Researcher: The target is the HPr-rel-A system PqqD family protein from Sphingomonadales bacterium EhC05: MHEKYRLASSDALIHHDLDSMSLIFDRRSGITHMIADPVTAIIEVMGDAAASVAAIAEMLSSHFDVEQEVDVAEIVLARLEELRDLGLVQREGDG

The starting binder is a nanobody, numbered sequentially along its chain: QVQLVETGGGLVQAGGSLRLSCAASGSTSTLVAYGWFRQAPGKEREFVATIETITRKTYYADSVKGRFTISRDNGKNMVYLQMHSLKPEDTAIYYCAAANEDLIISVENYAYWGQGTQVTVSS

Co-folded model of the target and the binder:
Amino acid sequence: MHEKYRLASSDALIHHDLDSMSLIFDRRSGITHMIADPVTAIIEVMGDAAASVAAIAEMLSSHFDVEQEVDVAEIVLARLEELRDLGLVQREGDG
Amino acid sequence: QVQLVETGGGLVQAGGSLRLSCAASGSTSTLVAYGWFRQAPGKEREFVATIETITRKTYYADSVKGRFTISRDNGKNMVYLQMHSLKPEDTAIYYCAAANEDLIISVENYAYWGQGTQVTVSS
């Protein structure tokens, strides 16, 4: 897939890491979201850049030496769409 | 669908060791975590250990830290719980579980469950 995703503006989101989860405060809505891996790992590998599902999946597979039976791309897609529904991620081409 | 089958339960003396196995089959490629839970008679099912499929991070209940180890077998869809220094209070039915959701230490986040295997620790 060539469609790219990016985090909502870095000025809008405040990240705070805990032991087993992370918090994201969205200044736009005033909502604090609790997230855990693999979502936390997805956000970390994206950083401030736009990336496709395939690129994110490759970065995760490389970084964590993920086993072949795990469908990393499908997991990444599902999680990115959940984040998009929350307004935390944008897919390029969103009008 | 995902099917989980636990093996390796049994009777063991206090201080002993036991290894539980869980064979996973079916549509397992999008699971994000495997876990072990346990239920003693008259008690609520409780979290024991979990392992994330992408990051390989592990988490343990305080009551088992340092005594139990969760692991996965590469390419076999097997999950293990290695138990050492067993105590009578570890006596329970142990369940293998699998999740496709993020917050993985709570019972309600696990969609798939095995039938359980009995572990009895005698004093």
């Amino acid at each position: 897939m060539h469609e790219k995703y990016r985090l909502a503006s870095s000025d809008a989101l405040i990240h705070h890491d805990l032991d087993s989860m992370s918090l994201i405060f969205d200044r736009r809505s005033g909502i604090t979201h609790m997230i855990a891996d693999p979502v936390t790992a997805i956000i970390e590998v994206m950083g401030d850049a736009a990336a496709s599902v395939a690129a994110i999946a490759e970065m995760l597979s490389s970084h964590f030496d993920v086993e072949q039976e795990v469908d990393v791309a499908e997991i990444v897609l599902a999680r990115l769409e959940e984040l998009r529904d929350l307004g935390l991620v944008q897919r390029e081409g969103d009008g | 669908q995902v099917q989980l089958v636990e093996t390796g339960g049994g009777l063991v003396q206090a201080g002993g060791s036991l290894r539980l196995s869980c064979a996973a089959s079916g549509s397992t490629s999008t699971l994000v975590a495997y876990g072990w839970f346990r239920q003693a008679p008259g008690k609520e099912r409780e979290f024991v250990a979990t392992i994330e499929t992408i990051t390989r991070k592990t988490y343990y209940a305080d009551s088992v830290k340092g005594r139990f180890t969760i692991s996965r077998d590469n390419g076999k869809n097997m999950v293990y719980l290695q138990m050492h220094s067993l105590k009578p209070e570890d006596t329970a039915i142990y369940y293998c579980a699998a999740a496709n959701e993020d917050l993985i230490i709570s019972v309600e986040n696990y969609a798939y469950w095995g039938q359980g295997t009995q572990v009895t620790v005698s004093s």

Modeller: All structures and changes in binding here are computed, not measured.

Researcher: True or false: relative to the starting nanobody, K57R with I104F is predicted to favor binding.

Modeller: True, and both changes carry forward. In CDR2, arginine keeps the salt bridge that lysine makes with target D37, and binder T55 gains a hydrogen bond to that aspartate. Position 104 in CDR3 has no lasting contact before or after. Better pairing around D37 may explain the gain, though neither change is isolated.

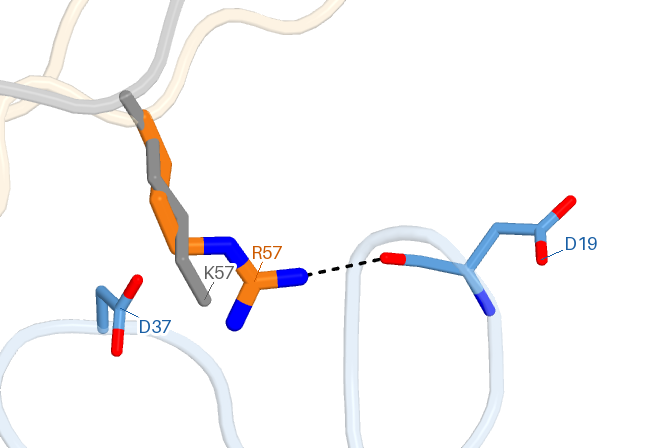
K57R near target D19 and D37, with the old side chain gray, the new one orange and target residues blue. Each close-up shows one of several predicted models, with close polar atoms joined by dashes; some don't hold up in repeat predictions, and the text doesn't count them.

Researcher: Summarise the predicted binding consequence of V32L with L103N.

Modeller: Essentially unaltered binding, so neither is kept. Leucine at CDR1 position 32 covers target P38 and I75 just as valine does, and position 103 gives up only a faint touch on target M34 and A36. Binder I54 gains contact with target P38 while binder T55 loses its hydrogen bond, perhaps an even trade.

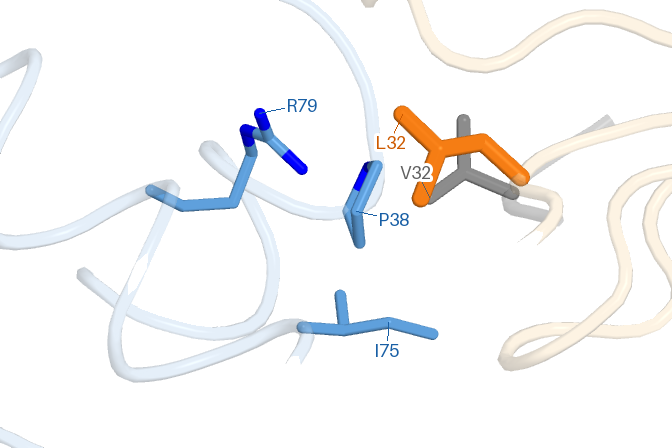
V32L beside target P38, I75 and R79.

Researcher: Does T30W with L31I show enhanced predicted affinity over the best design so far?

Modeller: No, greatly diminished. Binder T30 in CDR1 rests against target E74, whereas tryptophan loses that contact and only grazes target I75. Position 31 brushes I75 with either side chain. The large ring may fit poorly against this helix.

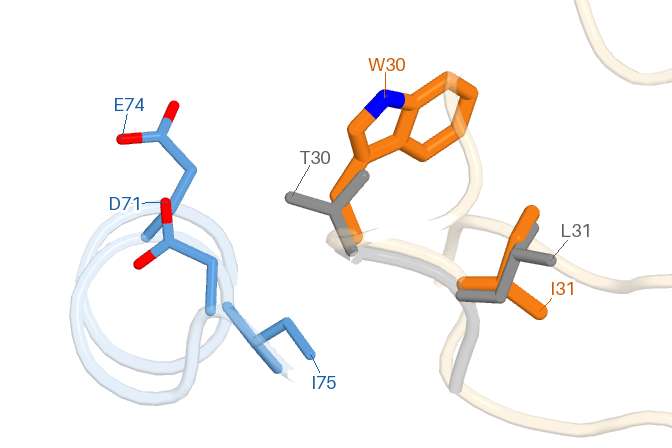
T30W and L31I with target D71, E74 and I75.

Researcher: True or false: S29I, T55L and E101D together would favor binding in the model.

Modeller: False; they are predicted to disfavor it. Binder position 29 keeps its backbone hydrogen bond with target D71. Leucine at 55 still lies against target D37 and F64, but has no hydroxyl to bond with D37. Binder D101 gains a salt bridge to target R79, yet sits near the like charge of target E82. These costs may outweigh the bridge and the extra contacts binder I54 makes.

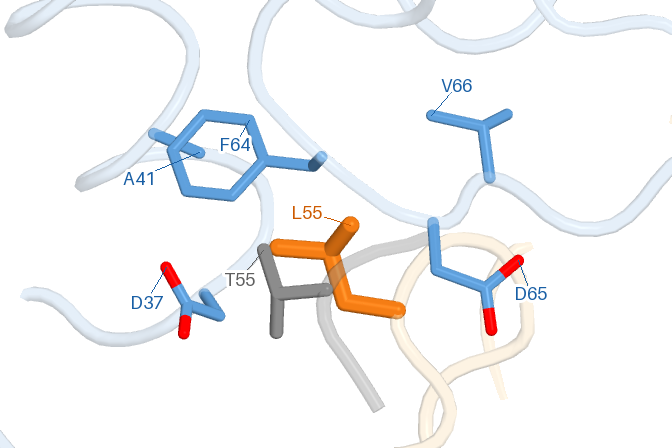
T55L among target D37, F64, D65 and V66.

Researcher: What is the expected effect of L31Y, R57E and D102Y?

Modeller: Sharply reduced binding, with no reliable placement of the nanobody, so only the old contacts are known. Binder L31 skims target I75, binder R57 pairs with target D37, and binder D102 touches target V39. Glutamate at 57 would plausibly repel D37, but the two tyrosines could also contribute.

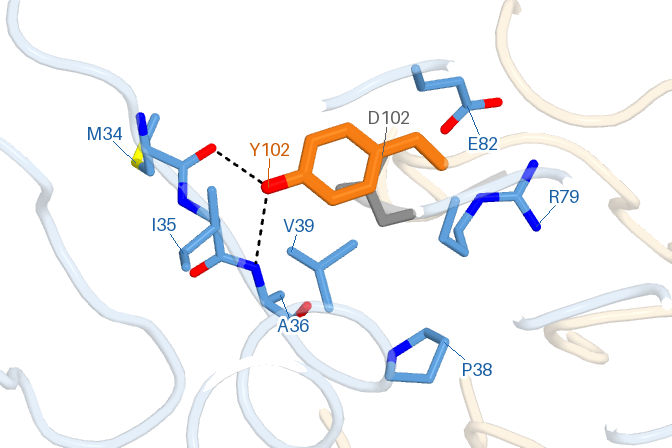
D102Y near target A36, V39, R79 and E82.

Researcher: Is affinity predicted to rise with S29D, T30H and Y59S?

Modeller: No, it falls steeply, and the docking becomes uncertain. Aspartate at binder position 29 would bring negative charge toward target D71, and histidine replaces the compact threonine against target E74. Serine is probably too short to replace binder Y59, which reaches target S20 and hydrogen bonds to target D37.

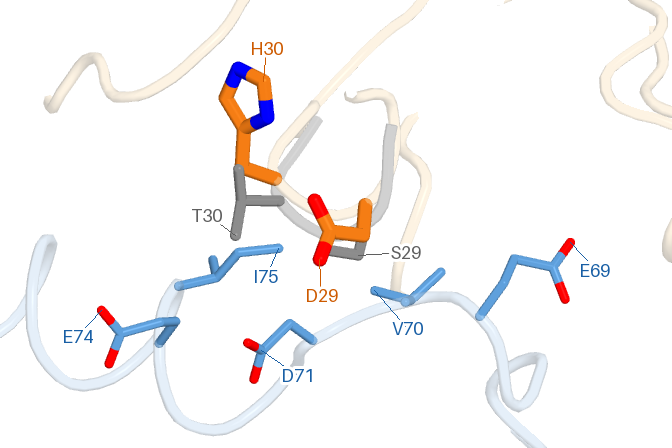
S29D and T30H beside target E69, D71, E74 and I75.

Researcher: True or false: T30D, E52R and D102W are predicted to improve on the best design so far.

Modeller: False; they strongly disfavor binding and leave no dependable arrangement to inspect. Binder E52 and D102 sit near like charges, target D37 and E82 respectively, so replacing them looks attractive. However, arginine and tryptophan add considerable bulk, and D30 would put an acid beside target E74. Any of these might be responsible.

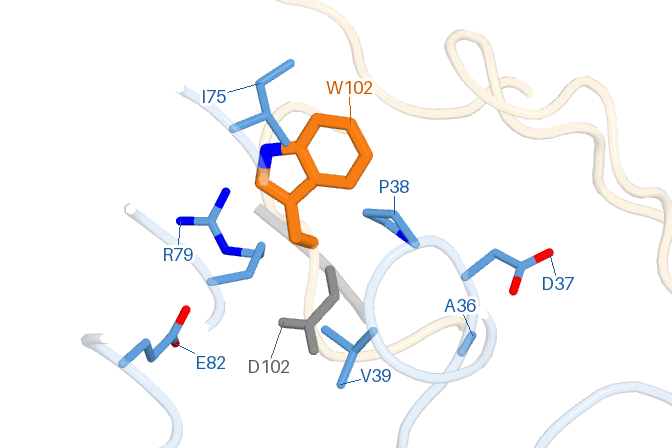
D102W with target P38, V39, R79 and E82.

Researcher: Summarise the modelled consequence of R56Y, R57K and E101L.

Modeller: Much reduced binding, without a trustworthy complex. Binder R56 hydrogen bonds to the backbone of target D65, and a stiff, uncharged tyrosine may suit that acidic loop poorly. R57K restores the original partner for target D37, while E101L replaces a residue only marginally touching target R79.

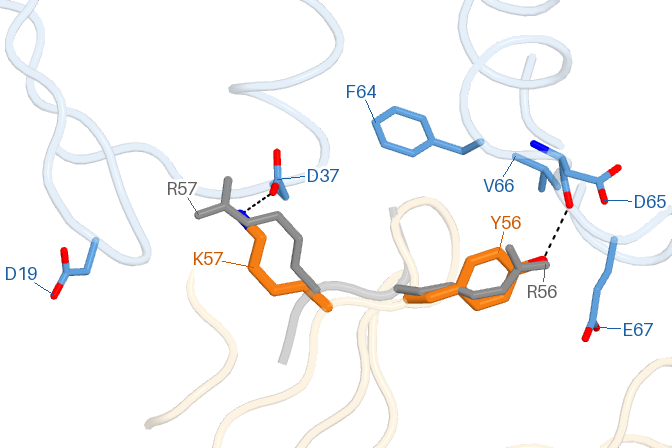
R56Y and R57K near target D37, F64, D65 and E67.

Researcher: Do S29N, I54L and T55H enhance predicted affinity?

Modeller: No, it is greatly diminished, and the nanobody's position is unresolved. Binder S29 bonds through its backbone, which asparagine could also do. Binder I54 leans on target I75, and binder T55 fits against target D37 and F64. Reshaping both of these CDR2 side chains may spoil a close fit.

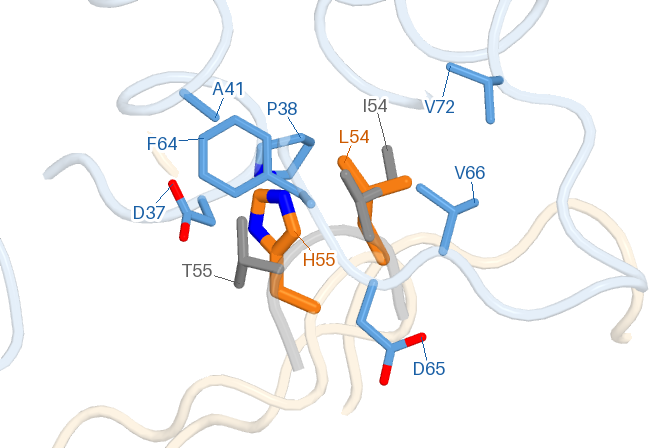
I54L and T55H among target D37, P38, F64 and V72.

Researcher: True or false: S29N with R56G would favor computed binding.

Modeller: False; it is predicted to disfavor binding. Binder N29 preserves the backbone bond to target D71 and adds contact there. Glycine at 56 forfeits the hydrogen bond to target D65, and binder T55 loses its bond to target D37. Weaker CDR2 anchoring is the likelier cause, even though binder I54 now reaches target L60.

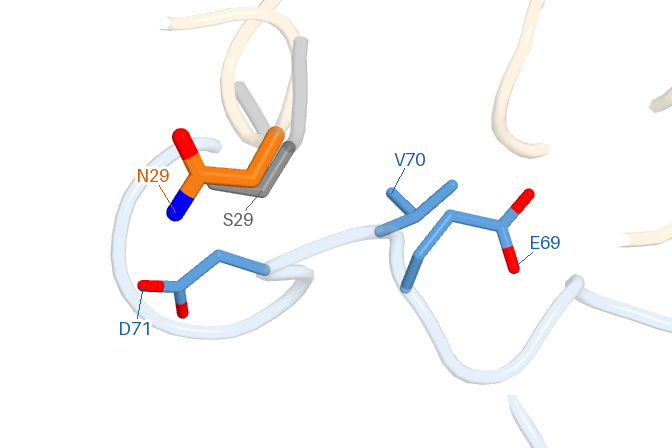
S29N alongside target E69, V70 and D71.

Researcher: What binding consequence is predicted for L31E, D102T and F104W?

Modeller: Little change, so the best design so far stands. Binder position 31 still only brushes target I75. Threonine at 102 trades contact with target V39 and repulsion from target E82 for a hydrogen bond to E82, and binder W104 reaches target M34. Losing the bond from binder T55 to target D37 may offset those gains.

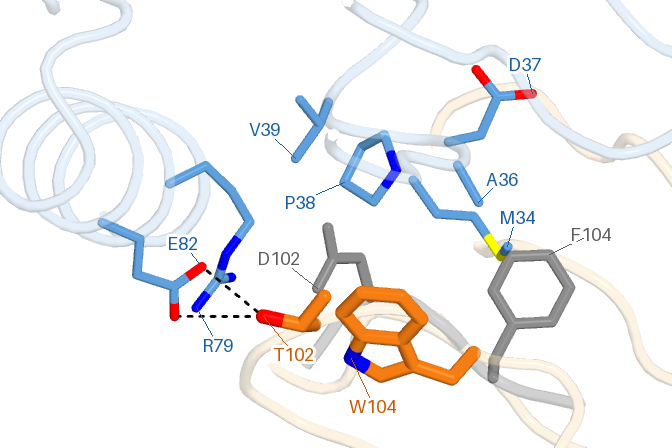
D102T and F104W near target M34, V39 and E82.

Researcher: Does T30D with T55V show enhanced affinity in the prediction?

Modeller: No, it is severely diminished, with no convincing binding geometry. Valine has threonine's shape but cannot donate the hydrogen bond to target D37. Aspartate at 30 would again face target E74. Since an earlier design loses that bond at little cost, charge repulsion may matter here too.

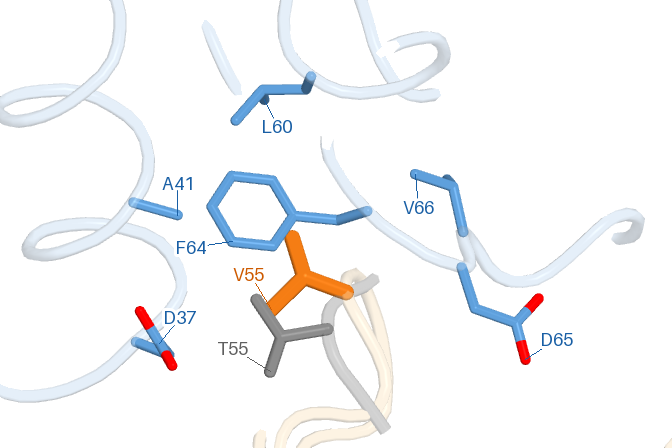
T55V with target D37, A41, L60 and F64.

Researcher: True or false: E52V, N100R and E101S together are predicted to favor binding.

Modeller: True, by a large margin, and all three carry forward. Binder V52 keeps contact with target D37 and P38 without the opposing acid. Binder R100 makes a backbone hydrogen bond to target R79, which N100 hardly touches, while S101 makes no persistent contact. Binder I54 gains target V72, although binder V32 loses target I75 and binder R57 loses its salt bridge. Shedding negative charge against an acidic surface plausibly helps, but the credit cannot be divided.

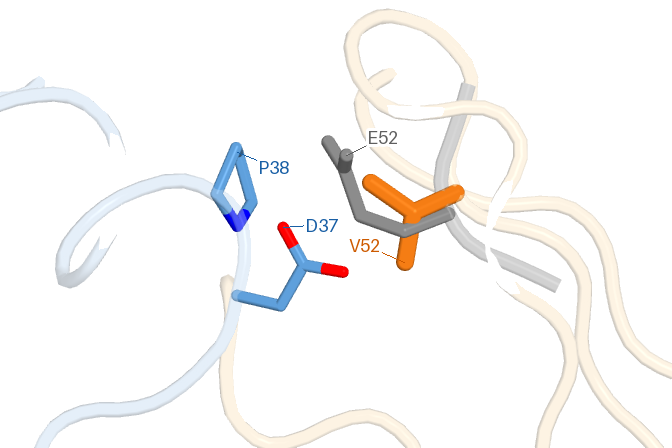
E52V against target D37 and P38.

Researcher: Summarise the expected consequence of V52S with R57K.

Modeller: About the same binding, and neither is adopted. Binder S52 hydrogen bonds to target D37 in place of valine's nonpolar contacts. Binder R57 now lies against target F64, whereas lysine only grazes D37. Nearby, binder R56 gains a salt bridge to target E67 and binder Y59 loses its bond to D37. Position 52 seems to accept either small, neutral residue.

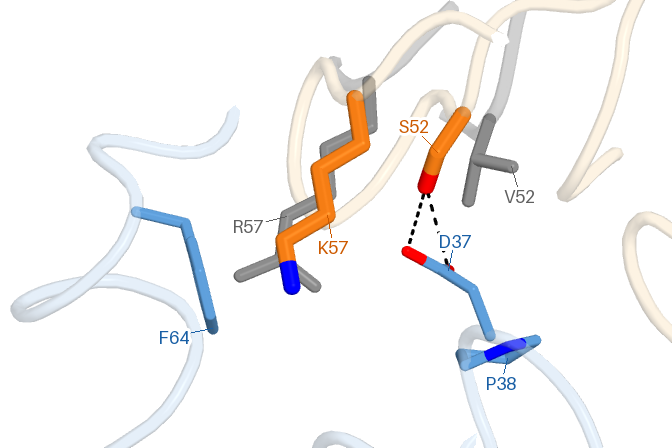
V52S and R57K beside target D37, P38 and F64.

Researcher: Do L31V, R56K and L103N raise predicted affinity over the best design so far?

Modeller: Yes, it is enhanced, and all three are kept. Binder K56 hydrogen bonds to the backbone of target F64 as well as D65, where arginine reaches only D65. Binder V31 still skims target I75, and N103 gives up leucine's faint contacts. Binder V32 regains I75, and binder F104 settles against target A36. The lysine's added bond is a plausible contributor.

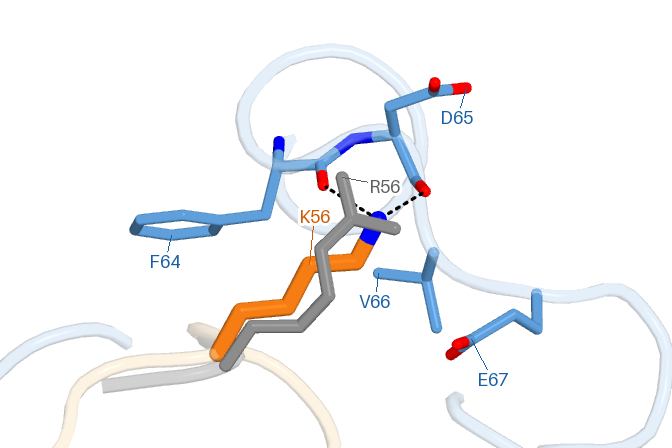
R56K along target F64, D65, V66 and E67.

Researcher: True or false: K56R with R57K would favor binding in the model.

Modeller: False; the swap is predicted to disfavor it. Binder position 56 loses its bond to the backbone of target F64, and position 57 exchanges contact with F64 for a glancing touch on target D37. Binder D102 also loses a hydrogen bond to the backbone of target A36. Net charge is unchanged, so the placement of each side chain appears to matter.

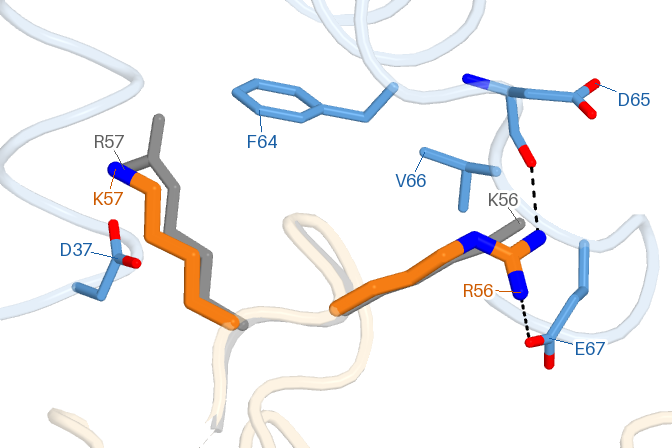
K56R and R57K near target D37, F64 and D65.

Researcher: Which design is best overall, and what does this target want?

Modeller: The best carries L31V, E52V, R56K, K57R, N100R, E101S, L103N and I104F, and is predicted to bind far better than the start, with a confidently modelled interface: QVQLVETGGGLVQAGGSLRLSCAASGSTSTVVAYGWFRQAPGKEREFVATIVTITKRTYYADSVKGRFTISRDNGKNMVYLQMHSLKPEDTAIYYCAAARSDNFISVENYAYWGQGTQVTVSS

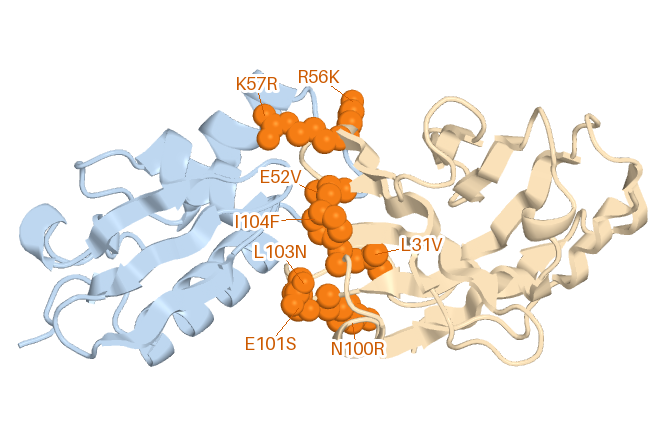
The whole final complex, target pale blue and binder pale orange, with side chains that differ from the start as orange spheres.

Modeller: The predictions favor a CDR2 fitted around target D37 and F64. That means a small, neutral residue at binder position 52, hydroxyls on T55 and Y59 for D37, lysine at 56 for the loop backbone, and arginine at 57 against F64. Binder V32 and I54 supply nonpolar cover for target P38, V72 and I75.

Around that center, binder S29 and T30 meet target D71 and E74, and framework R72 pairs with target E67. In CDR3, R100 bonds to target R79, while D102 and F104 meet target A36.

The predictions argue against acids at binder positions 29, 30 and 57, large rings at 30 and 102, and giving up T55 or the positive charge at 56. Each of these appears only alongside other changes, so the individual preferences remain inferences.